Antibody Fv designs against an Imperialibacter STAS/SEC14 domain-containing protein

The target is a STAS/SEC14 domain-containing protein from Imperialibacter: MEVVTTEEGIKYLEIGHEPENGWIRCTWYGNVSMAYISKGSSLYSTLLKTTGCSKLLNDNTHFEANWVALNDELEKGRMRESVANGLRYMAHVHSSKFITRFSAVDLGTRVKDFEFKLFEQLSEAEQWLHSVSNE

The starting Fv, numbered sequentially along VH and along VL: VH: EVQLVESGGGLVQPGRSLRLSCTASGFTFELYWMDWVRQAPGKGLEWVAEIFSKPFGSHTEYAESVKGRFTISRDDSKSIVYLQMNSLRTEDTALYYCTRNTLYKTRDSITLYMDVWGKGTTVTVSS VL: DIQMTQSPSSVSASVGDRVTITCRASQSIDNYLNWYQQKPGKAPKLLIYKASNLQSGVPSRFSGSGSGTDFTLTISSLQPEDFASYFCQQWDEYPFTFGGGTKVEME

Backbone model:
Amino acid sequence: MEVVTTEEGIKYLEIGHEPENGWIRCTWYGNVSMAYISKGSSLYSTLLKTTGCSKLLNDNTHFEANWVALNDELEKGRMRESVANGLRYMAHVHSSKFITRFSAVDLGTRVKDFEFKLFEQLSEAEQWLHSVSNE
Amino acid sequence: EVQLVESGGGLVQPGRSLRLSCTASGFTFELYWMDWVRQAPGKGLEWVAEIFSKPFGSHTEYAESVKGRFTISRDDSKSIVYLQMNSLRTEDTALYYCTRNTLYKTRDSITLYMDVWGKGTTVTVSS
Amino acid sequence: DIQMTQSPSSVSASVGDRVTITCRASQSIDNYLNWYQQKPGKAPKLLIYKASNLQSGVPSRFSGSGSGTDFTLTISSLQPEDFASYFCQQWDEYPFTFGGGTKVEME
């Protein structure tokens, strides 16, 4: 697991490949700018390519950021890049923050070339990612 | 004229079910988020459930007190939002309002407000 | 859940009085707060959205202020039609929650 921090040294992302589970885990924290979110998404896109994983777990439980304005760029750029790098299944675990939940819901309405699901609990997201392992 | 009309309330015993309906008119219903808010007799307002508009996948949100028992749904072709209420309890006794929750989005800002309310339909859960 | 504490629970006032109602959130909600008016036997009506923005058709004697945890609704010169209950509502975090209400009554 790698810890990613802002310029001021504040942790906003923990990211790593979990070989036993066959996915990339991203745990997001706090309220950071869309520039940091874009950087974090580039890291998971790179890990998809280098590891060959098709599964990504975004845990937003502690996330408070608003990235609605980034979703157009994510749809047209990062998400297409991630699909080209092997992404097939993305799970998001919800934040209780309205704006963070809405950012994830809005992104989900835009994606077309992989399965995107939203979950209230981390365990539900993990269960789903295990269930989609073949086909 | 923008209008919301609730129906389906009544007197039921604990453990029973009811389905509330809210018929919308005067606006493009499928583009709007819809909520249920309830008010117990002599009490304040309690948010119950929300369903997102069709463009946002009609996702649902629930108050903890009703999660697992109530289901919000919408029929965009009929401009109706429903609240299916199962396993009713005496504390569910209230006047139930249907509301239009307007999402106003600019480049850098999101605003959400309940700008249209129905007159409500009364649910009484009593032995 | 975010608790919204309104004060006072009731206020007796006369036409022309300045009335101030406060709402306190149990945690920061930025400016994600709306104010509603409810007359007896009627549905609520939106007054103020996003802490300080006046809804169309609402008289300018109504104003809202605040951010973070402390918010205020002010009626600068109370009119006869303003005797009602007032509720704040946060939409920063699910579940959305309302304050307990403030009843403004004729003295």

All structures and outcomes here are computed predictions, and none has been confirmed by experiment.

VL Asp92 forms a salt bridge with target Lys97 and a backbone hydrogen bond with target Phe98. Is the binder predicted to bind better with VL Asp92Leu? No, far worse. No reliable complex emerges, so new contacts cannot be read, but losing the charge that pairs with the lysine is a likely cause. The starting Fv remains the parent sequence, which changes only when a design improves on it.

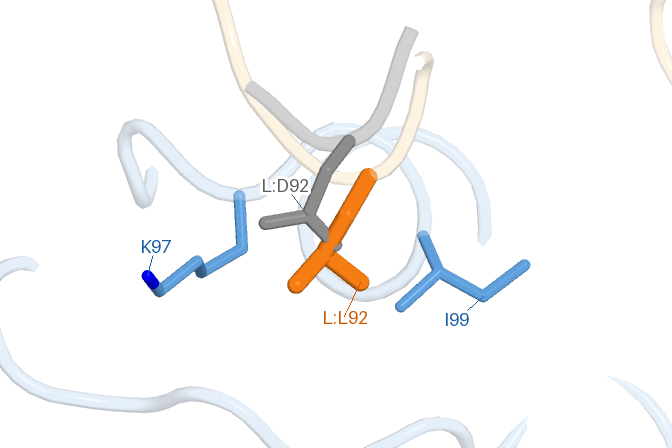
VL Asp92Leu beside target Lys97 and Ile99, with the old side chain in gray, the new one in orange and target residues in blue. In every panel, a dashed line is a polar contact in that particular model; the text counts only contacts that most of the models share.

VL Ser28 has no lasting contact with the target. How would VL Ser28Tyr change the interaction? The prediction leaves it about the same. Tyrosine finds no steady partner either, which suggests that this position lies outside the interface.

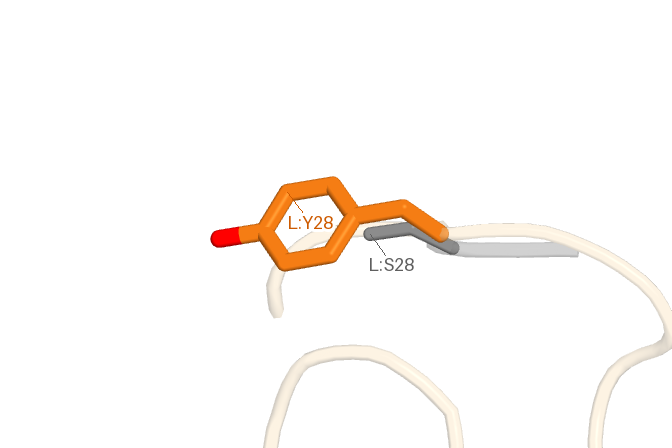
VL Ser28Tyr, with no target residue near enough to show.

If the binder carried VH Phe52Trp, enlarging a ring that rests on target Val105, would its modelled binding get stronger? No, it is expected to stay about the same. Tryptophan keeps that contact and reaches target Arg101 and Phe102. Elsewhere, VH Lys105 meets target Phe102 and VL Tyr32 meets target Ile99, while VH Phe56 leaves target Asp106. The contacts do not explain why the wider coverage brings no gain.

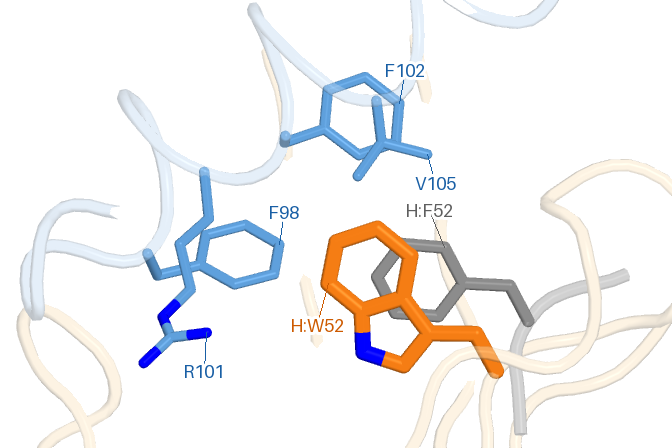
VH Phe52Trp with target Phe98, Arg101, Phe102 and Val105.

VH Gly57 grazes target Thr109, VL Ser28 has no steady partner, and VL Tyr94 lies against target Phe98 and Arg101 while its backbone bonds to target Ser96. Is binding predicted to improve with VH Gly57Ala, VL Ser28Thr and VL Tyr94Arg? No, it comes out worse. All three positions keep their contact patterns, but the new arginine sits near target Arg101, and VH Glu61 stops packing against that residue. Repulsion between the arginines is plausible, though the combined replacements leave the cause open.

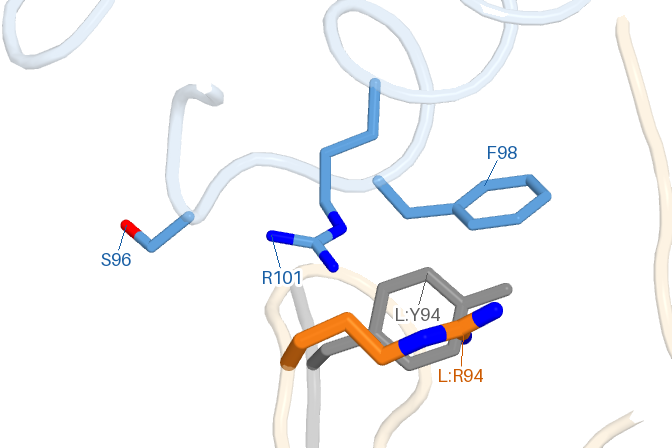
VL Tyr94Arg with target Ser96, Phe98 and Arg101.

VH Phe52, VH Leu103 and VL Phe96 press against target Val105, Phe102 and Phe98, respectively. How would VH Phe52Val, VH Leu103Phe and VL Phe96Ser change the interaction? They are predicted to weaken it greatly. The binder can no longer be placed with confidence. Removing two rings and adding another may spoil the hydrophobic fit, but no single replacement can be blamed.

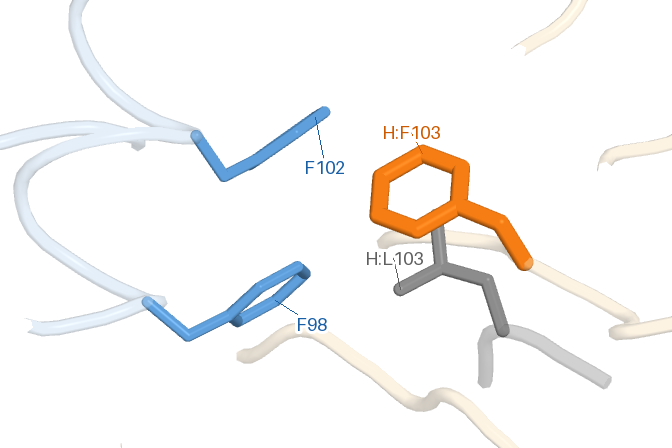
VH Leu103Phe with target Phe98 and Phe102.

If the binder carried VL Phe96Tyr, adding a hydroxyl to a ring that sits against target Phe98, would its computed binding get stronger? No, it is expected to weaken instead. Tyrosine only brushes target Phe98, and VH Glu61 loses its packing with target Arg101. The hydroxyl is probably hard to accommodate in this nonpolar spot.

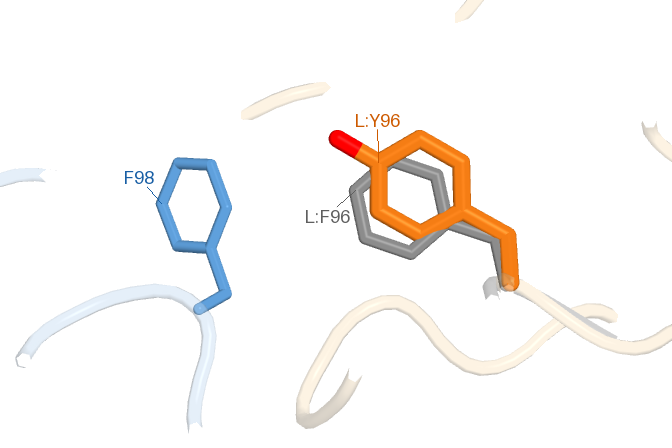
VL Phe96Tyr beside target Phe98.

VH Phe56 contacts target Phe102 and Asp106, VH Leu112 rests on target Phe98, and VL Tyr32 skims target Ile99. Is the binder predicted to bind better with VH Phe56Gly, VH Leu112Phe and VL Tyr32Phe? No, worse. Both new phenylalanines keep the earlier contacts, but glycine makes only glancing ones with target Val105 and Thr109. VH Lys105 gains a salt bridge to target Asp106, while packing is lost between VH Glu61 and target Arg101 and between VH Ile110 and target Val68. Removing the side chain at VH 56 may be the main cost, though this design does not isolate it.

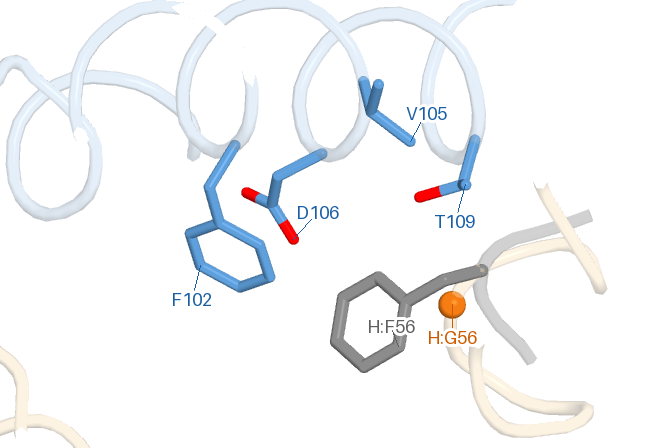
VH Phe56Gly with target Phe102, Val105, Asp106 and Thr109.

How would VL Asp92Phe, replacing the acid that pairs with target Lys97, change the interaction? It is predicted to weaken it. The ring lies along the lysine and the backbone bond to target Phe98 survives, while VL Glu93 takes up a salt bridge with target Lys97 and VL Tyr32 settles against target Ile99. These adjustments may explain why phenylalanine costs less than leucine, but both results suggest that the charge belongs at VL 92.

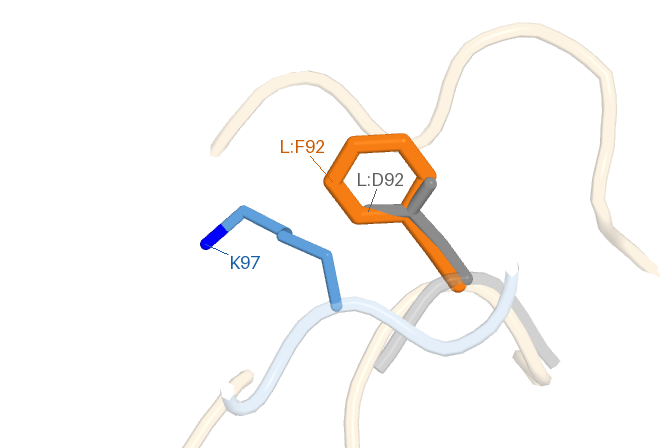
VL Asp92Phe beside target Lys97.

VH Phe56 rests on target Phe102 and Asp106, VH Gly57 grazes target Thr109, and VH Lys105 touches target Val68 near the like-charged target Arg110. If the binder carried VH Phe56Ile, Gly57Glu and Lys105Asp, would its modelled binding get stronger? No, it is expected to stay about the same. Isoleucine shifts to target Val105 and Thr109, glutamate has no steady partner, and aspartate only skims target Val68 and Phe102. VH Phe52 picks up target Phe102, while VH Glu61 and VH Ile110 lose packing with target Arg101 and Val68, respectively. Gains and losses may cancel.

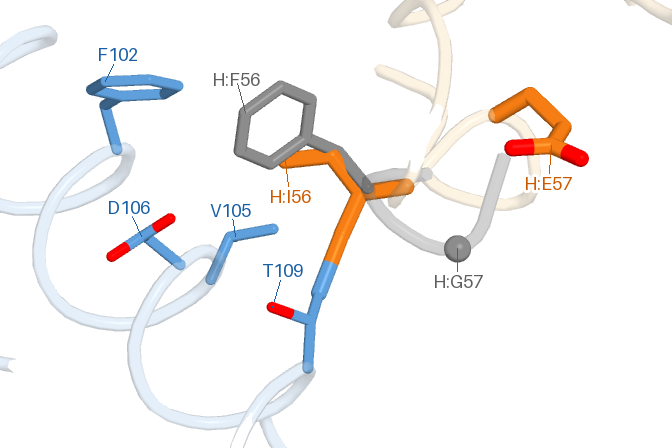
VH Phe56Ile and Gly57Glu with target Phe102, Val105, Asp106 and Thr109.

VH Pro55 brushes target Thr109, VH Phe56 lies on target Phe102 and Asp106, and VL Phe96 meets target Phe98. Is binding predicted to improve with VH Pro55Tyr, VH Phe56Leu and VL Phe96Ile? No, it gets worse. The VH positions keep their contacts, but isoleucine loses hold of the target, and VH Glu61 no longer packs against target Arg101. Given the result for tyrosine at VL 96, the lost contact with target Phe98 is a reasonable suspect, although the other replacements may contribute.

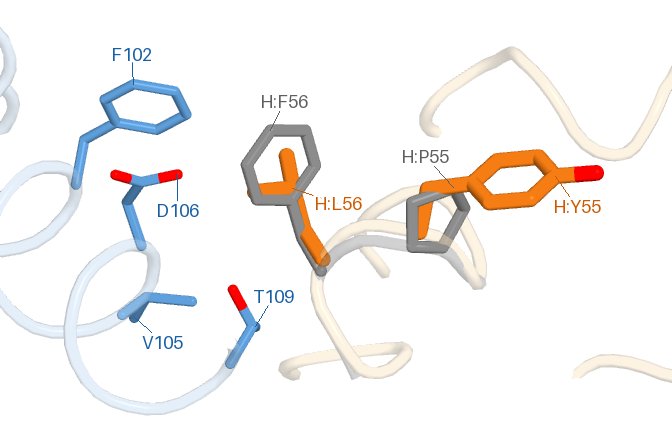
VH Phe56Leu and Pro55Tyr with target Phe102, Val105, Asp106 and Thr109.

VL Tyr94 spans target Phe98 and Arg101 and shares a backbone hydrogen bond with target Ser96. How would VL Tyr94His change the interaction? It would weaken it sharply, according to the prediction. There is no dependable arrangement of the complex to inspect. Histidine may be too short to supply the packing that tyrosine and even arginine provide.

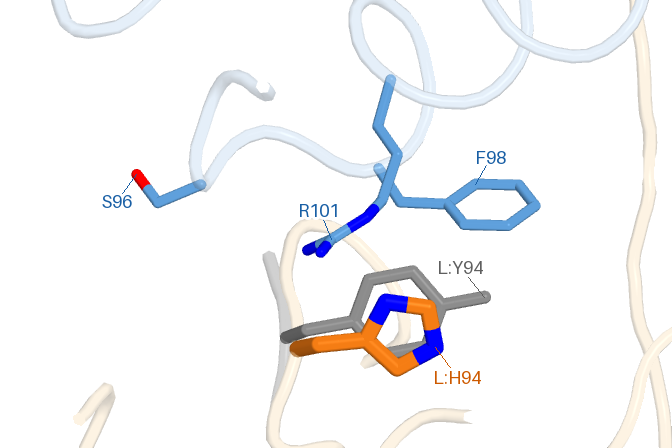
VL Tyr94His with target Ser96, Phe98 and Arg101.

If the binder carried VH Phe56Tyr, adding a hydroxyl to the ring against target Phe102 and Asp106, would its computed binding get stronger? Yes, it is expected to, and this design becomes the parent sequence. Tyrosine keeps both contacts and extends to target Val105 and Thr109. VH Lys105 gains packing with target Phe102 and a salt bridge to target Asp106, and VL Tyr32 closes on target Ile99. A ring with a polar tip seems to suit this stretch of helix, where polar and nonpolar side chains mix.

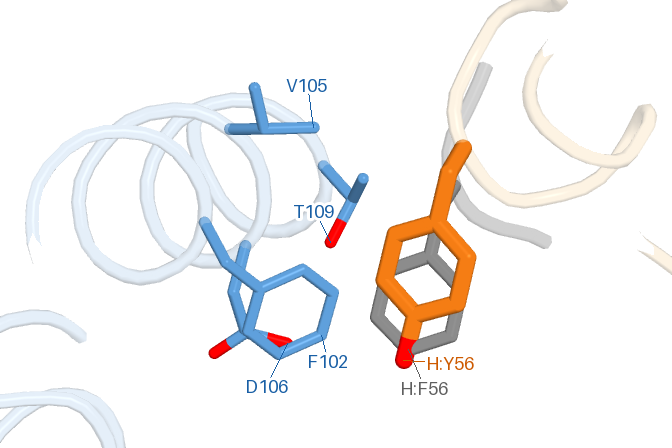
VH Phe56Tyr with target Phe102, Val105, Asp106 and Thr109.

VH His59 sits against target Val105. Is the binder predicted to bind better with VH His59Met? No, about the same, so histidine stays. Methionine holds that contact and also reaches target Leu118, which apparently adds little.

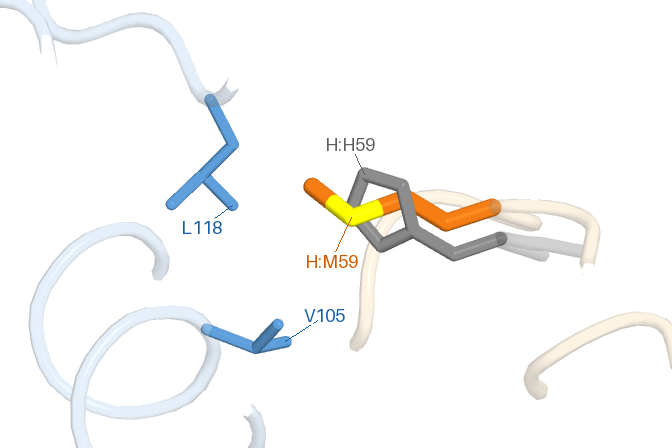
VH His59Met with target Val105 and Leu118.

VH Lys105 now touches target Val68 and Phe102 and pairs with target Asp106, while remaining near target Arg110. How would VH Lys105Tyr change the interaction? It likely wouldn't change the predicted binding, and lysine is kept. Tyrosine preserves the packing, but VH Ile110 leaves target Val68 and VL Tyr32 loosens from target Ile99. Relief from the nearby positive charge may offset these losses and the missing salt bridge.

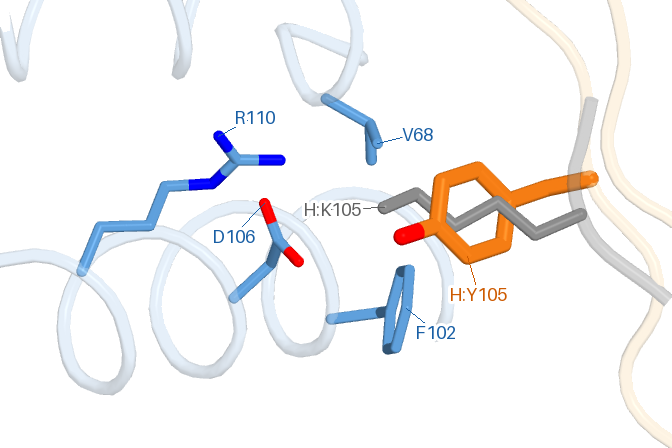
VH Lys105Tyr with target Val68, Phe102, Asp106 and Arg110.

VL Glu93 lies against target Ser96 and Lys97 and hydrogen bonds to the serine. If the binder carried VL Glu93Asn, would its modelled binding get stronger? No, it is expected to stay level, and glutamate remains. Asparagine keeps those contacts and adds a hydrogen bond to the backbone of target Lys97. VL Asp30 gains a salt bridge to that lysine, while VH Tyr56 slips off target Val105. A neutral polar side chain appears sufficient here.

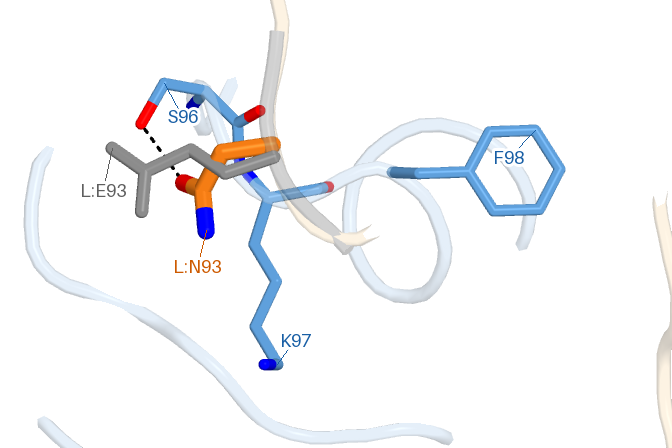
VL Glu93Asn with target Ser96, Lys97 and Phe98.

VH Trp33 rests on target Phe98 and Phe102, while VH Gly57 and VH Thr106 have no steady target partner in the parent sequence. Is the binder predicted to bind better with VH Trp33Phe, Gly57Asn and Thr106Lys? Yes, better, and all three are carried forward. Phenylalanine keeps both aromatic contacts, asparagine grazes target Thr109, and lysine makes no lasting contact. VH Leu103 takes over from VH Ile110 against target Phe98, and VH Asp108 gains a backbone hydrogen bond to target Asn66. The replacements may let CDR-H3 settle more favorably, but none can be credited alone.

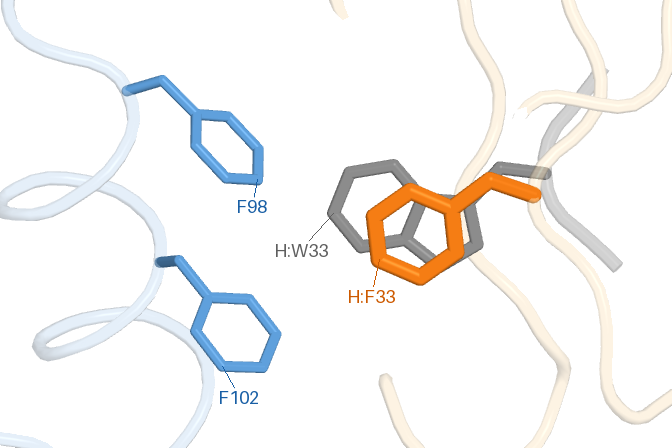
VH Trp33Phe with target Phe98 and Phe102.

The best design overall carries VH Trp33Phe, Phe56Tyr, Gly57Asn and Thr106Lys, with VL unchanged. It is predicted to bind better than the starting Fv, and its interface is modelled with confidence.

Its sequence: VH: EVQLVESGGGLVQPGRSLRLSCTASGFTFELYFMDWVRQAPGKGLEWVAEIFSKPYNSHTEYAESVKGRFTISRDDSKSIVYLQMNSLRTEDTALYYCTRNTLYKKRDSITLYMDVWGKGTTVTVSS VL: DIQMTQSPSSVSASVGDRVTITCRASQSIDNYLNWYQQKPGKAPKLLIYKASNLQSGVPSRFSGSGSGTDFTLTISSLQPEDFASYFCQQWDEYPFTFGGGTKVEME

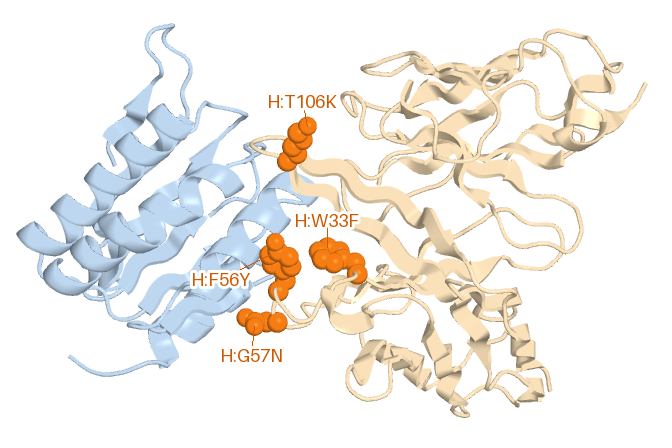
The whole final complex, with the target in pale blue, the binder in pale orange and side chains that differ from the start as orange spheres.

What does this target want from a binder? The predictions favor aromatic and aliphatic cover for the helix bearing target Phe98, Phe102 and Val105. VH Phe33, Leu103 and Leu112 and VL Trp91, Tyr94 and Phe96 surround target Phe98, while VH Phe52, Tyr56, His59 and Ile110 cover neighboring parts of the helix. Tyrosine at VH 56 is the only single replacement that improves predicted binding. Around this core, the predictions favor aspartate at VL 92 facing target Lys97, and they retain the salt bridge from VH Glu61 to target Arg101 and the backbone bonds from CDR-L3 to target Ser96 and Phe98.

They disfavor hydrophobic residues at VL 92, histidine at VL 94 and tyrosine at VL 96. Arginine at VL 94, smaller residues at VL 96 and glycine at VH 56 are also suspect, though they appear only in combined designs. VL 28 and 93 and VH 52, 59 and 105 each tolerate the single replacement tried, and extra contacts alone do not ensure stronger predicted binding.